Biochemist: Our target is an ABM domain-containing protein, paired with a 94-residue minibinder.

Target: MYAALVTLTIDPAQAPAAAAALMDDILPRIRSAPGFLTGYWLEPVDGRGFSMTVFETEEQAHAATPPAVGWTAPGVTIESVEFRRVAVAVP

Starting binder: MSVDEVFEALLLEFLEAARADDVARMREAADALRRLRREYGFSKESYYLIISFHSWFDSDNPEVERIFDRLYREFVDFYVANGGDEEQRRALRR

Computed backbone of the complex, before any changes:
């Protein structure tokens, strides 16, 4: 199991568009991606967002996650993307 | 610049051209990516980069989509055929 850890910033002037892109485009794409197990998109604080998504394999985690550079969405800037093997998962 | 950094720069150039519907510029960047792969190999880091970009790429231009799909398939097939990232990392260090 591999987790993708994403931090991002949201332009407050575009927050409604960013939320719509998350709910209508980004989340459905990730949730339907091969090997998707679970995901958490945390409520933004001061325009800073965080998500953790978990996949069966490392390759699937990379394929399903937007790249840190060169990718754009309304009002969203990806600040970092990190991938970690899940050592322990509990219900 | 490392080979992976050159790969990223060329891939970003390719994607910029794709977003501008600049097919000629796309083909030039794609050929540069193919030359880089022939000369220096293709690492796991670069493989993960192109599959991420391809998964998140959208275009209404069928020719743009076809060019990227072909490039993507070529690089994925190369990666799978050549035993993955360990051999590619060794090639990049030569």
């Amino acid at each position: 199991m591999y987790a993708a850890l994403v931090t991002l910033t949201i332009d407050p002037a575009q927050a409604p568009a960013a939320a719509a892109a998350l709910m209508d485009d980004i989340l459905p794409r990730i949730r339907s991606a091969p090997g998707f197990l679970t995901g958490y998109w945390l409520e933004p604080v001061d325009g800073r967002g965080f998500s953790m998504t978990v996949f069966e394999t490392e390759e699937q985690a990379h394929a399903a996650t937007p790249p840190a550079v060169g990718w754009t969405a309304p009002g969203v800037t990806i600040e970092s993307v990190e991938f970690r093997r899940v050592a322990v998962a509990v219900p | 610049m490392s080979v992976d950094e050159v790969f990223e720069a060329l891939l970003l150039e390719f994607l910029e051209a794709a977003r501008a519907d600049d097919v000629a510029r796309m083909r030039e960047a794609a050929d540069a990516l193919r030359r880089l792969r022939r000369e220096y190999g293709f690492s796991k880091e670069s493989y993960y980069l192109i599959i991420s970009f391809h998964s998140w790429f959208d275009s209404d231009n069928p020719e743009v989509e076809r060019i990227f799909d072909r490039l993507y398939r070529e690089f994925v097939d190369f990666y799978v055929a050549n035993g993955g990232d360990e051999e590619q990392r060794r090639a990049l260090r030569r």

What does the site look like?

Structural biologist: The target presents helical residues I26, R29, I30, E58, E59 and H62 to A64, and a loop spanning T65 to W71. The binder faces them mainly with its third helix. All structures and changes in binding here are computed, and none has been checked by experiment.

Biochemist: How does the binder fare with Y47E and D58K?

Structural biologist: That mutant scores far below the starting design, our incumbent. Binder Y47 rests against and hydrogen-bonds to target E59, while D58 forms a salt bridge with target R29. The mutant has no reliable pose, but each substitution would bring like charges together, a likely cause.

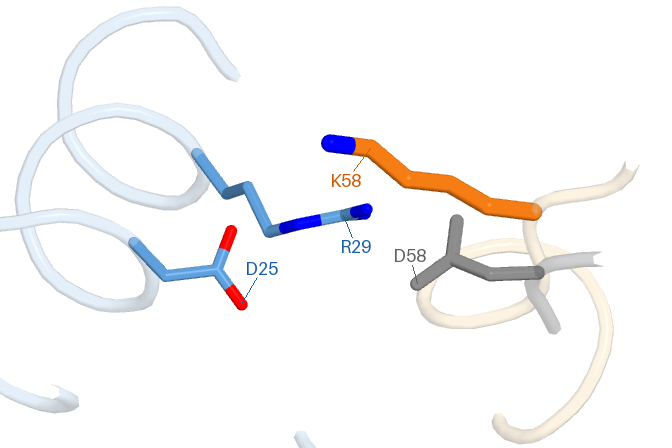
D58K beside target D25 and R29, with the old side chain gray, the new one orange and target residues blue. Each close-up shows one of several predicted models, with close polar atoms joined by dashes; the description keeps to bonds found in a majority of the models.

Biochemist: What about Y48N with D58Y?

Structural biologist: It also lands far below the incumbent, with no dependable placement. Binder Y48 lies against target E58, E59 and H62. Asparagine would cover less of that surface, and tyrosine at 58 cannot form the salt bridge. Either loss could matter.

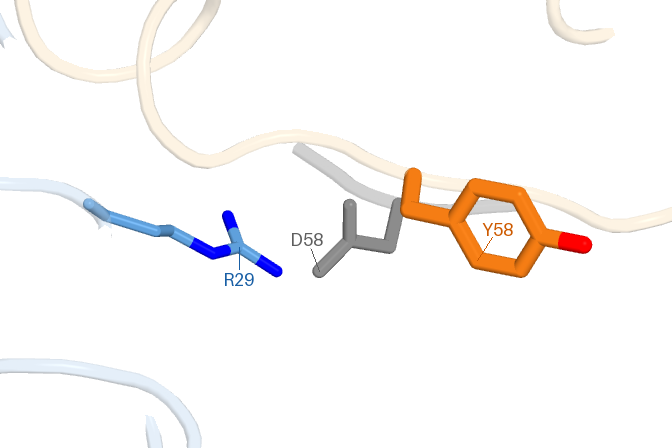
D58Y near target R29, with the mutant superimposed on the incumbent's pose.

Biochemist: And W56Y with Q88A?

Structural biologist: The score falls far below the incumbent's. Binder W56 nestles among target I26, R29, I30, A64, T65, P66 and W71, and hydrogen-bonds to the A64 backbone. Q88, in helix 5, has no lasting contact. I suspect tyrosine underfills the tryptophan's space, though the pose is uncertain and the substitutions come together.

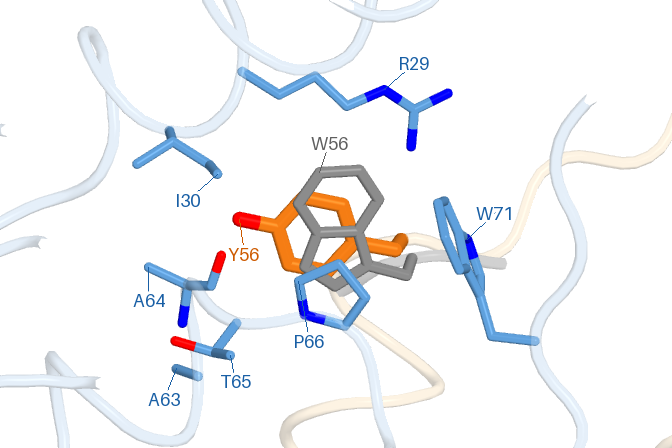
W56Y overlaid on the incumbent's pose, among target R29, I30, A63 to P66 and W71.

Biochemist: What happens with Y47R and W56F?

Structural biologist: They score far below the incumbent and leave the pose unresolved. Arginine could in principle pair with target E59, but gives up the ring resting there. Phenylalanine is smaller than tryptophan and lacks its hydrogen-bond donor, so an aromatic ring alone may not suffice at 56.

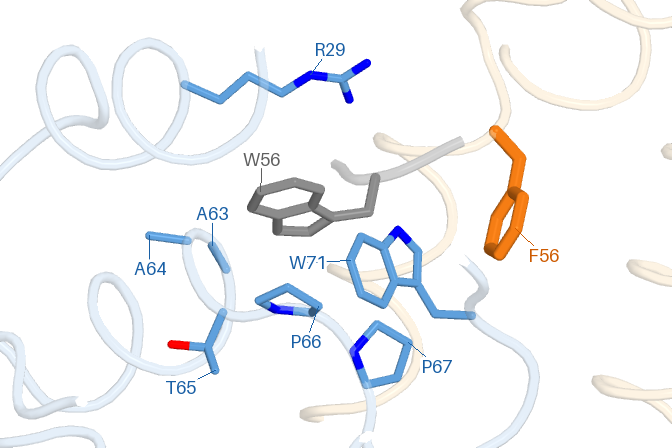
W56F overlaid on the incumbent's pose, with target R29, A63 to P67 and W71.

Biochemist: How about E8D and Y48S?

Structural biologist: Far below the incumbent again, without a trustworthy pose. Binder E8, in helix 1, only grazes target V69, whereas Y48 covers part of a target helix. Trading that broad ring for a small serine seems the likelier cause.

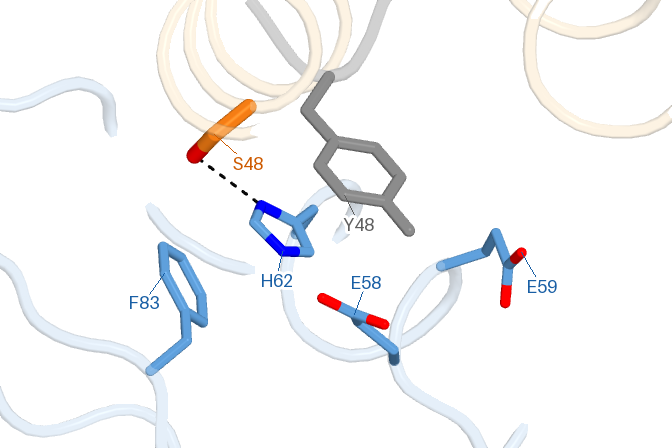
Y48S beside target E58, E59, H62 and F83.

Biochemist: What do R19K and F53W do?

Structural biologist: This mutant scores above the incumbent and replaces it, so both substitutions carry forward. In helix 3, F53 touches target P67, V69 and G70; W53 touches P67, G70 and W71. The backbone of binder W56 also gains a hydrogen bond to target W71. In helix 1, K19 loses arginine's hydrogen bond to the target G70 backbone, and L12 eases away from V69. The larger ring may fit this loop well enough to outweigh those losses, although neither substitution is tested alone.

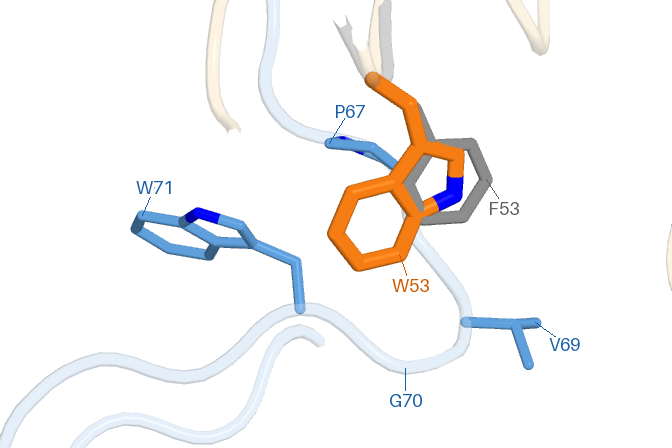
F53W against target P67, V69, G70 and W71.

Biochemist: From there, what about L12R and W53K?

Structural biologist: The pair scores far below the new incumbent and cannot be placed with confidence. Binder L12 skims target V69, and W53 lies along the same loop. Flexible, charged side chains probably suit this largely nonpolar patch poorly.

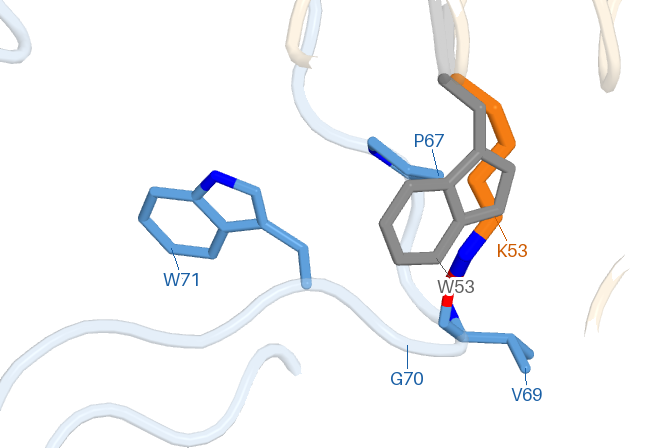
W53K beside target P67, V69, G70 and W71.

Biochemist: And E39R with W53A?

Structural biologist: That comes in far below the incumbent. Binder position 39, in helix 2, has no steady contact either way. A53 merely brushes target P67, giving up G70 and W71, and the hydrogen bond from binder W56 to W71 disappears. Binder E8 and L49 now meet target V69, and K19 bonds to the G70 backbone, but these apparently cannot replace the ring.

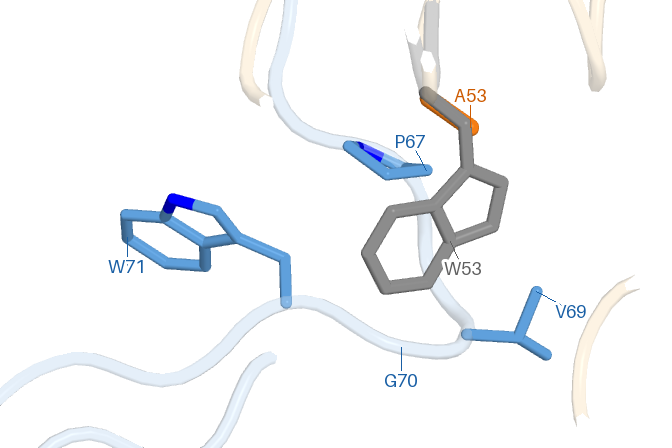
W53A beside target P67, V69, G70 and W71.

Biochemist: Where does Y47H with S55L land?

Structural biologist: Far below the incumbent, with no reliable pose. Binder S55 hydrogen-bonds to the backbone of target A63 and, through its own backbone, to R29. Leucine adds bulk with no polar group, while histidine at 47 may not reach target E59 as tyrosine does. Either could be responsible.

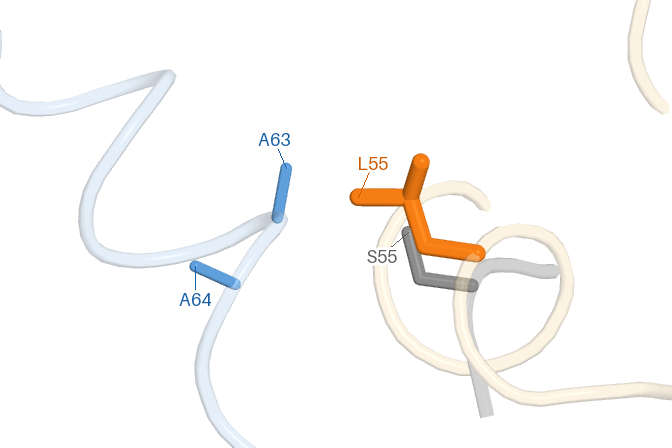
S55L overlaid on the incumbent's pose, near target A63 and A64.

Biochemist: What about S55N and D77E?

Structural biologist: Together they score above the incumbent, and both are kept. Binder N55 has the same hydrogen-bond partners as serine, target R29 and A63. Position 77, in helix 4, makes no steady contact before or after. The contacts do not explain the gain.

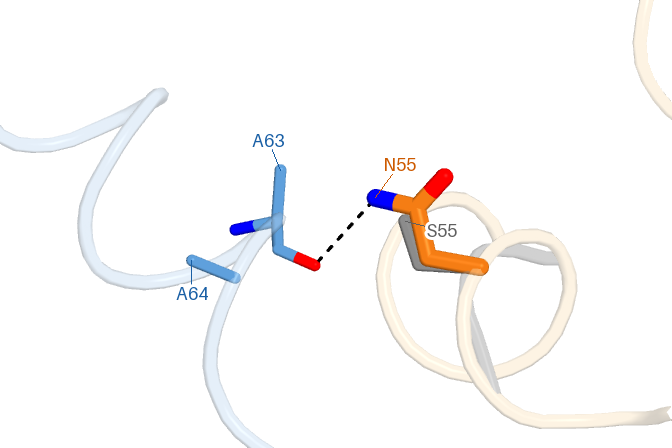
S55N beside target A63 and A64.

Biochemist: How do Y79W and A91Y fare on that background?

Structural biologist: They score below the incumbent. Neither original residue, in binder helices 4 and 5, steadily touches the target. W79 now grazes target E59 and Y91 grazes P34, but such faint contacts offer no clear reason for the decline.

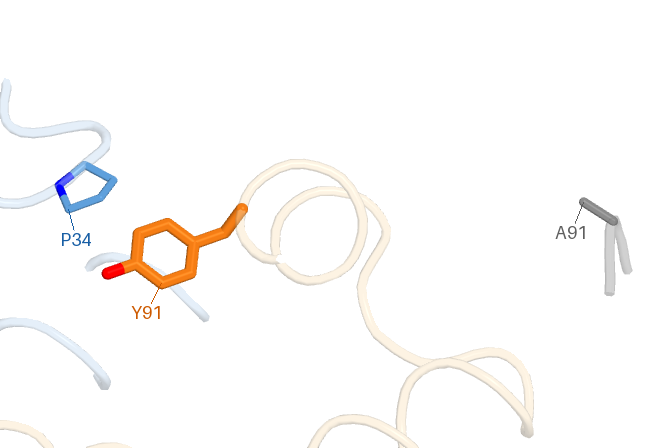
A91Y near target P34, with the incumbent superimposed on the mutant's pose.

Biochemist: Suppose A91Y comes with L12E?

Structural biologist: Then the score is far below the incumbent's. Binder L12 lightly touches target V69 and G70, whereas E12 has no steady contact, nor does Y91. A charge may be unwelcome at this nonpolar edge, or may disturb the binder's own packing.

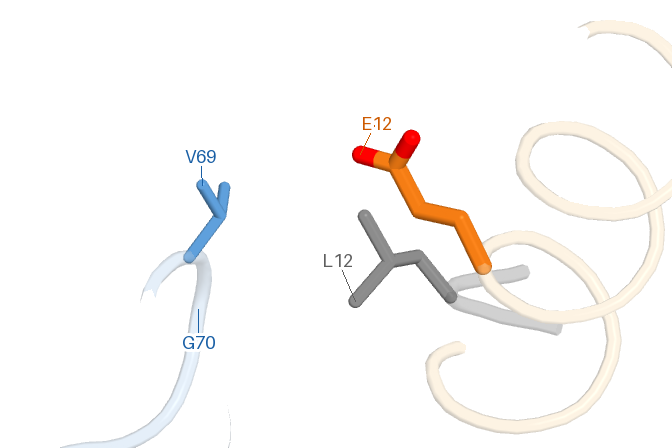
L12E near target V69 and G70.

Biochemist: And L12E with F78Y?

Structural biologist: This one scores below the incumbent. The light contact at 12 vanishes again, position 78 in helix 4 stays off the interface, and binder Q88 settles against target E59. Two declines sharing L12E suggest that leucine is preferable, without isolating its effect.

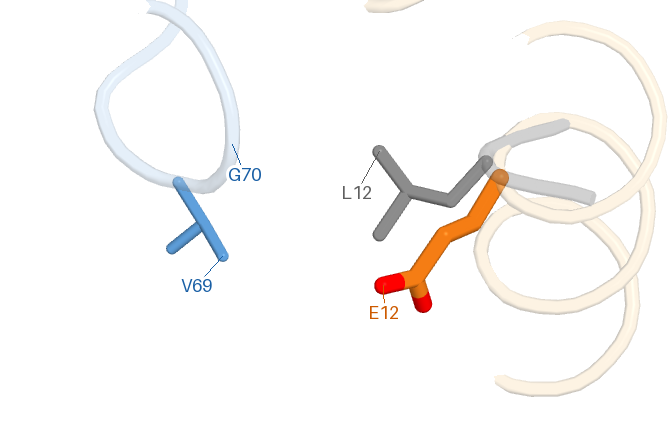
L12E with target V69 and G70.

Biochemist: What of L36H with A91Y?

Structural biologist: It scores about level with the incumbent, which stays. Neither binder position 36, in helix 2, nor 91 engages the target before or after. That hints that A91Y is not very harmful by itself, though its effect could depend on its partner.

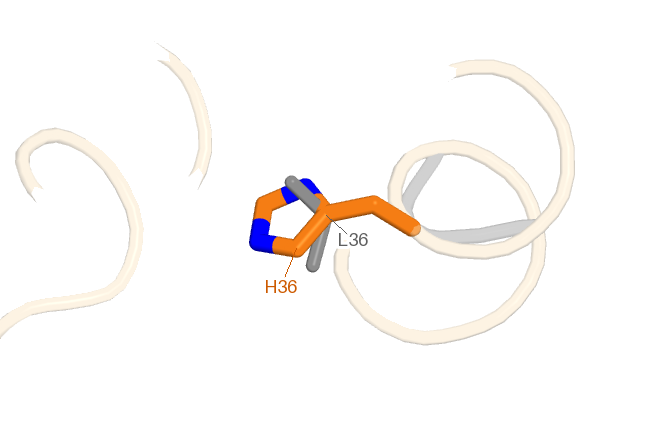
L36H, with no target residue near enough to draw.

Biochemist: And Q88S with A91Y?

Structural biologist: That mutant drops far below the incumbent. Both binder positions acquire contacts: S88 hydrogen-bonds to target E59, and Y91 brushes E59 and A63. Binder E87 also touches and hydrogen-bonds to target T57. However, binder D85 comes close to target E59, and repulsion between those acids may outweigh the additions.

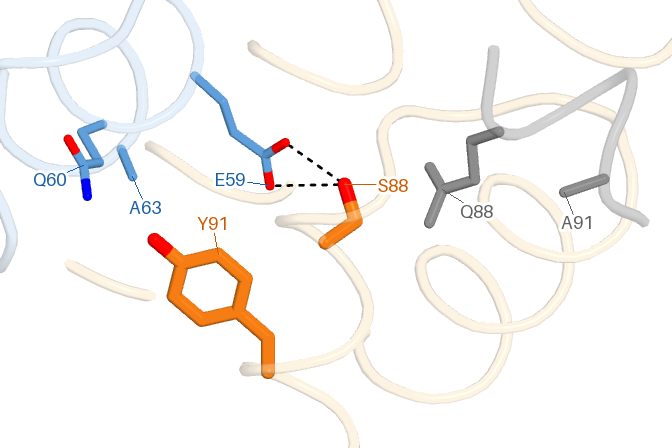
A91Y and Q88S near target E59, Q60 and A63, with the incumbent superimposed on the mutant's pose.

Biochemist: What comes of W53N and N55G?

Structural biologist: A score far below the incumbent's, and no convincing pose. Asparagine cannot match tryptophan's broad face against target P67, G70 and W71. Glycine removes the side chain beside target A63 and may loosen the binder's third helix.

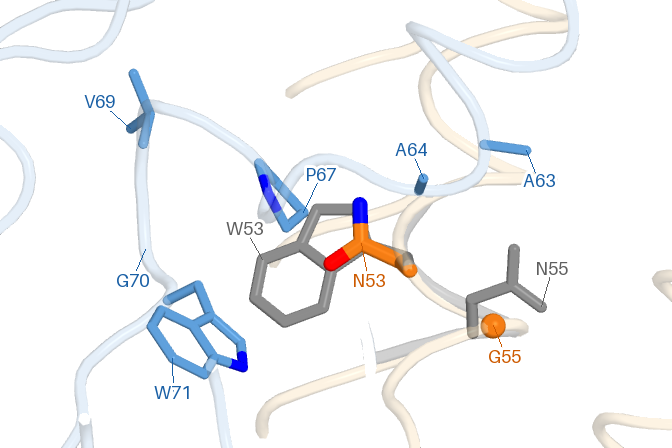
W53N and N55G overlaid on the incumbent's pose, with target A63, A64, P67 and V69 to W71.

Biochemist: How about L49N and N55T?

Structural biologist: They roughly tie with the incumbent and are not adopted. Binder T55 preserves the hydrogen bonds with target R29 and A63, suggesting that another small polar residue can serve. N49 loses leucine's slight touch on target P67, seemingly at little cost.

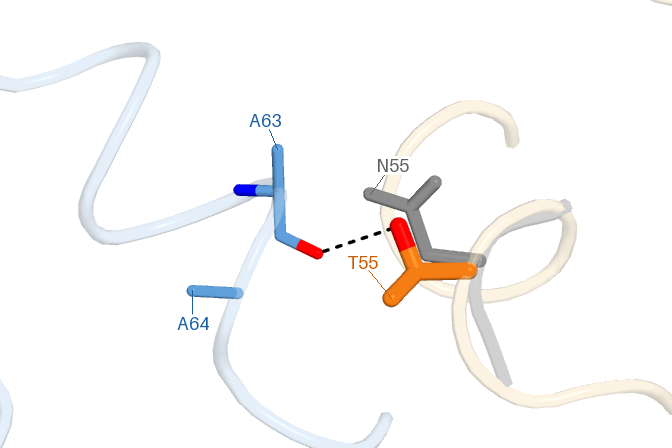
N55T beside target A63 and A64.

Biochemist: What do Y48H and I51V give?

Structural biologist: The mutant scores below the incumbent. Binder V51 still rests on target A63, as isoleucine does. H48 hydrogen-bonds to target E59 and H62, but retains tyrosine's packing only against H62. Binder Y47 also loses its hold on E59, while D85 approaches that like charge. The new hydrogen bonds apparently fail to compensate.

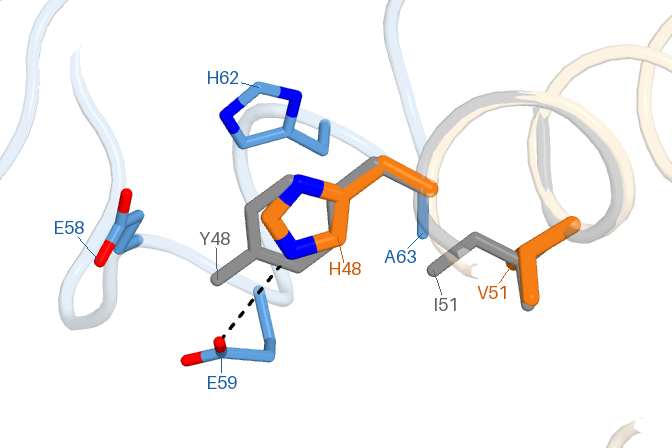
Y48H and I51V against target E58, E59, H62 and A63.

Biochemist: And N55D with W56I?

Structural biologist: They score far below the incumbent, and the pose is uncertain. Isoleucine has neither tryptophan's reach across the pocket between target I26 and W71 nor its side-chain donor for the A64 backbone. Aspartate could also place a negative charge near the carbonyl of target A63. Both may contribute.

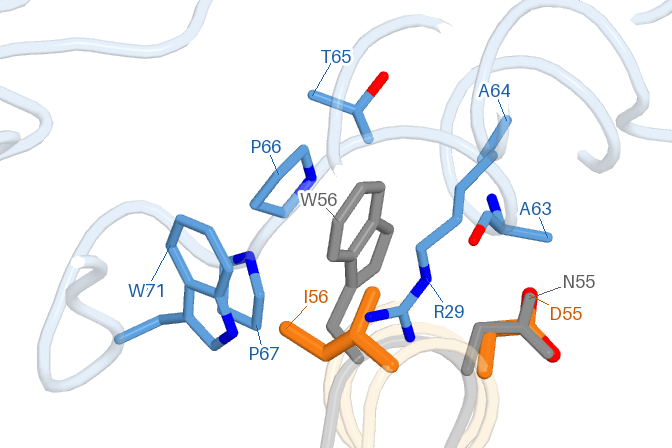
W56I and N55D overlaid on the incumbent's pose, with target R29, A63 to P67 and W71.

Biochemist: Which design is best overall?

Structural biologist: The incumbent carrying R19K, F53W, S55N and D77E. It scores far above the start, and its interface is predicted with confidence.

Its sequence: MSVDEVFEALLLEFLEAAKADDVARMREAADALRRLRREYGFSKESYYLIISWHNWFDSDNPEVERIFDRLYREFVEFYVANGGDEEQRRALRR

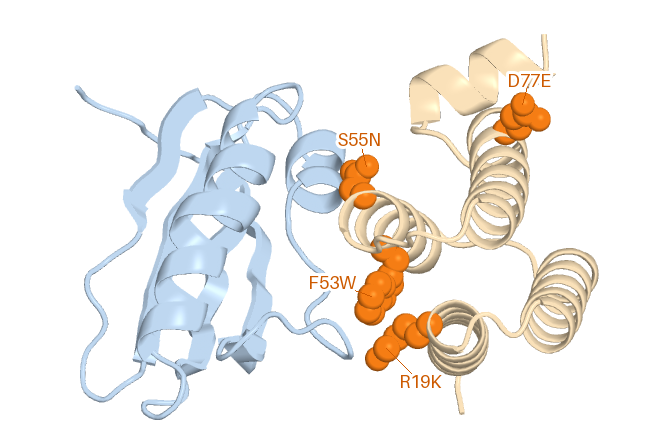
The final complex, with the target pale blue, the binder pale orange and side chains that differ from the start as orange spheres.

Biochemist: So what does this target want from a binder?

Structural biologist: The predictions favor a helix presenting large aromatic side chains. Binder W56 fills the pocket and hydrogen-bonds to target A64 and W71, W53 covers the loop at P67, G70 and W71, and Y47 and Y48 lie against the target helix around E59. Between them, binder I51 meets target A63, S52 bonds to the T65 backbone, and position 55 suits a compact, neutral, polar residue such as asparagine or threonine. Salt bridges flank this face, binder K44 with target E58 and binder D58 with target R29, although K44 and S52 are never varied.

Since the substitutions come in pairs, individual preferences remain inferences. Still, the predictions argue against shrinking those aromatics, putting charges at binder positions 12 and 53, or bringing like charges near target E59 and R29. Extra contacts at the rim do not by themselves promise better predicted binding.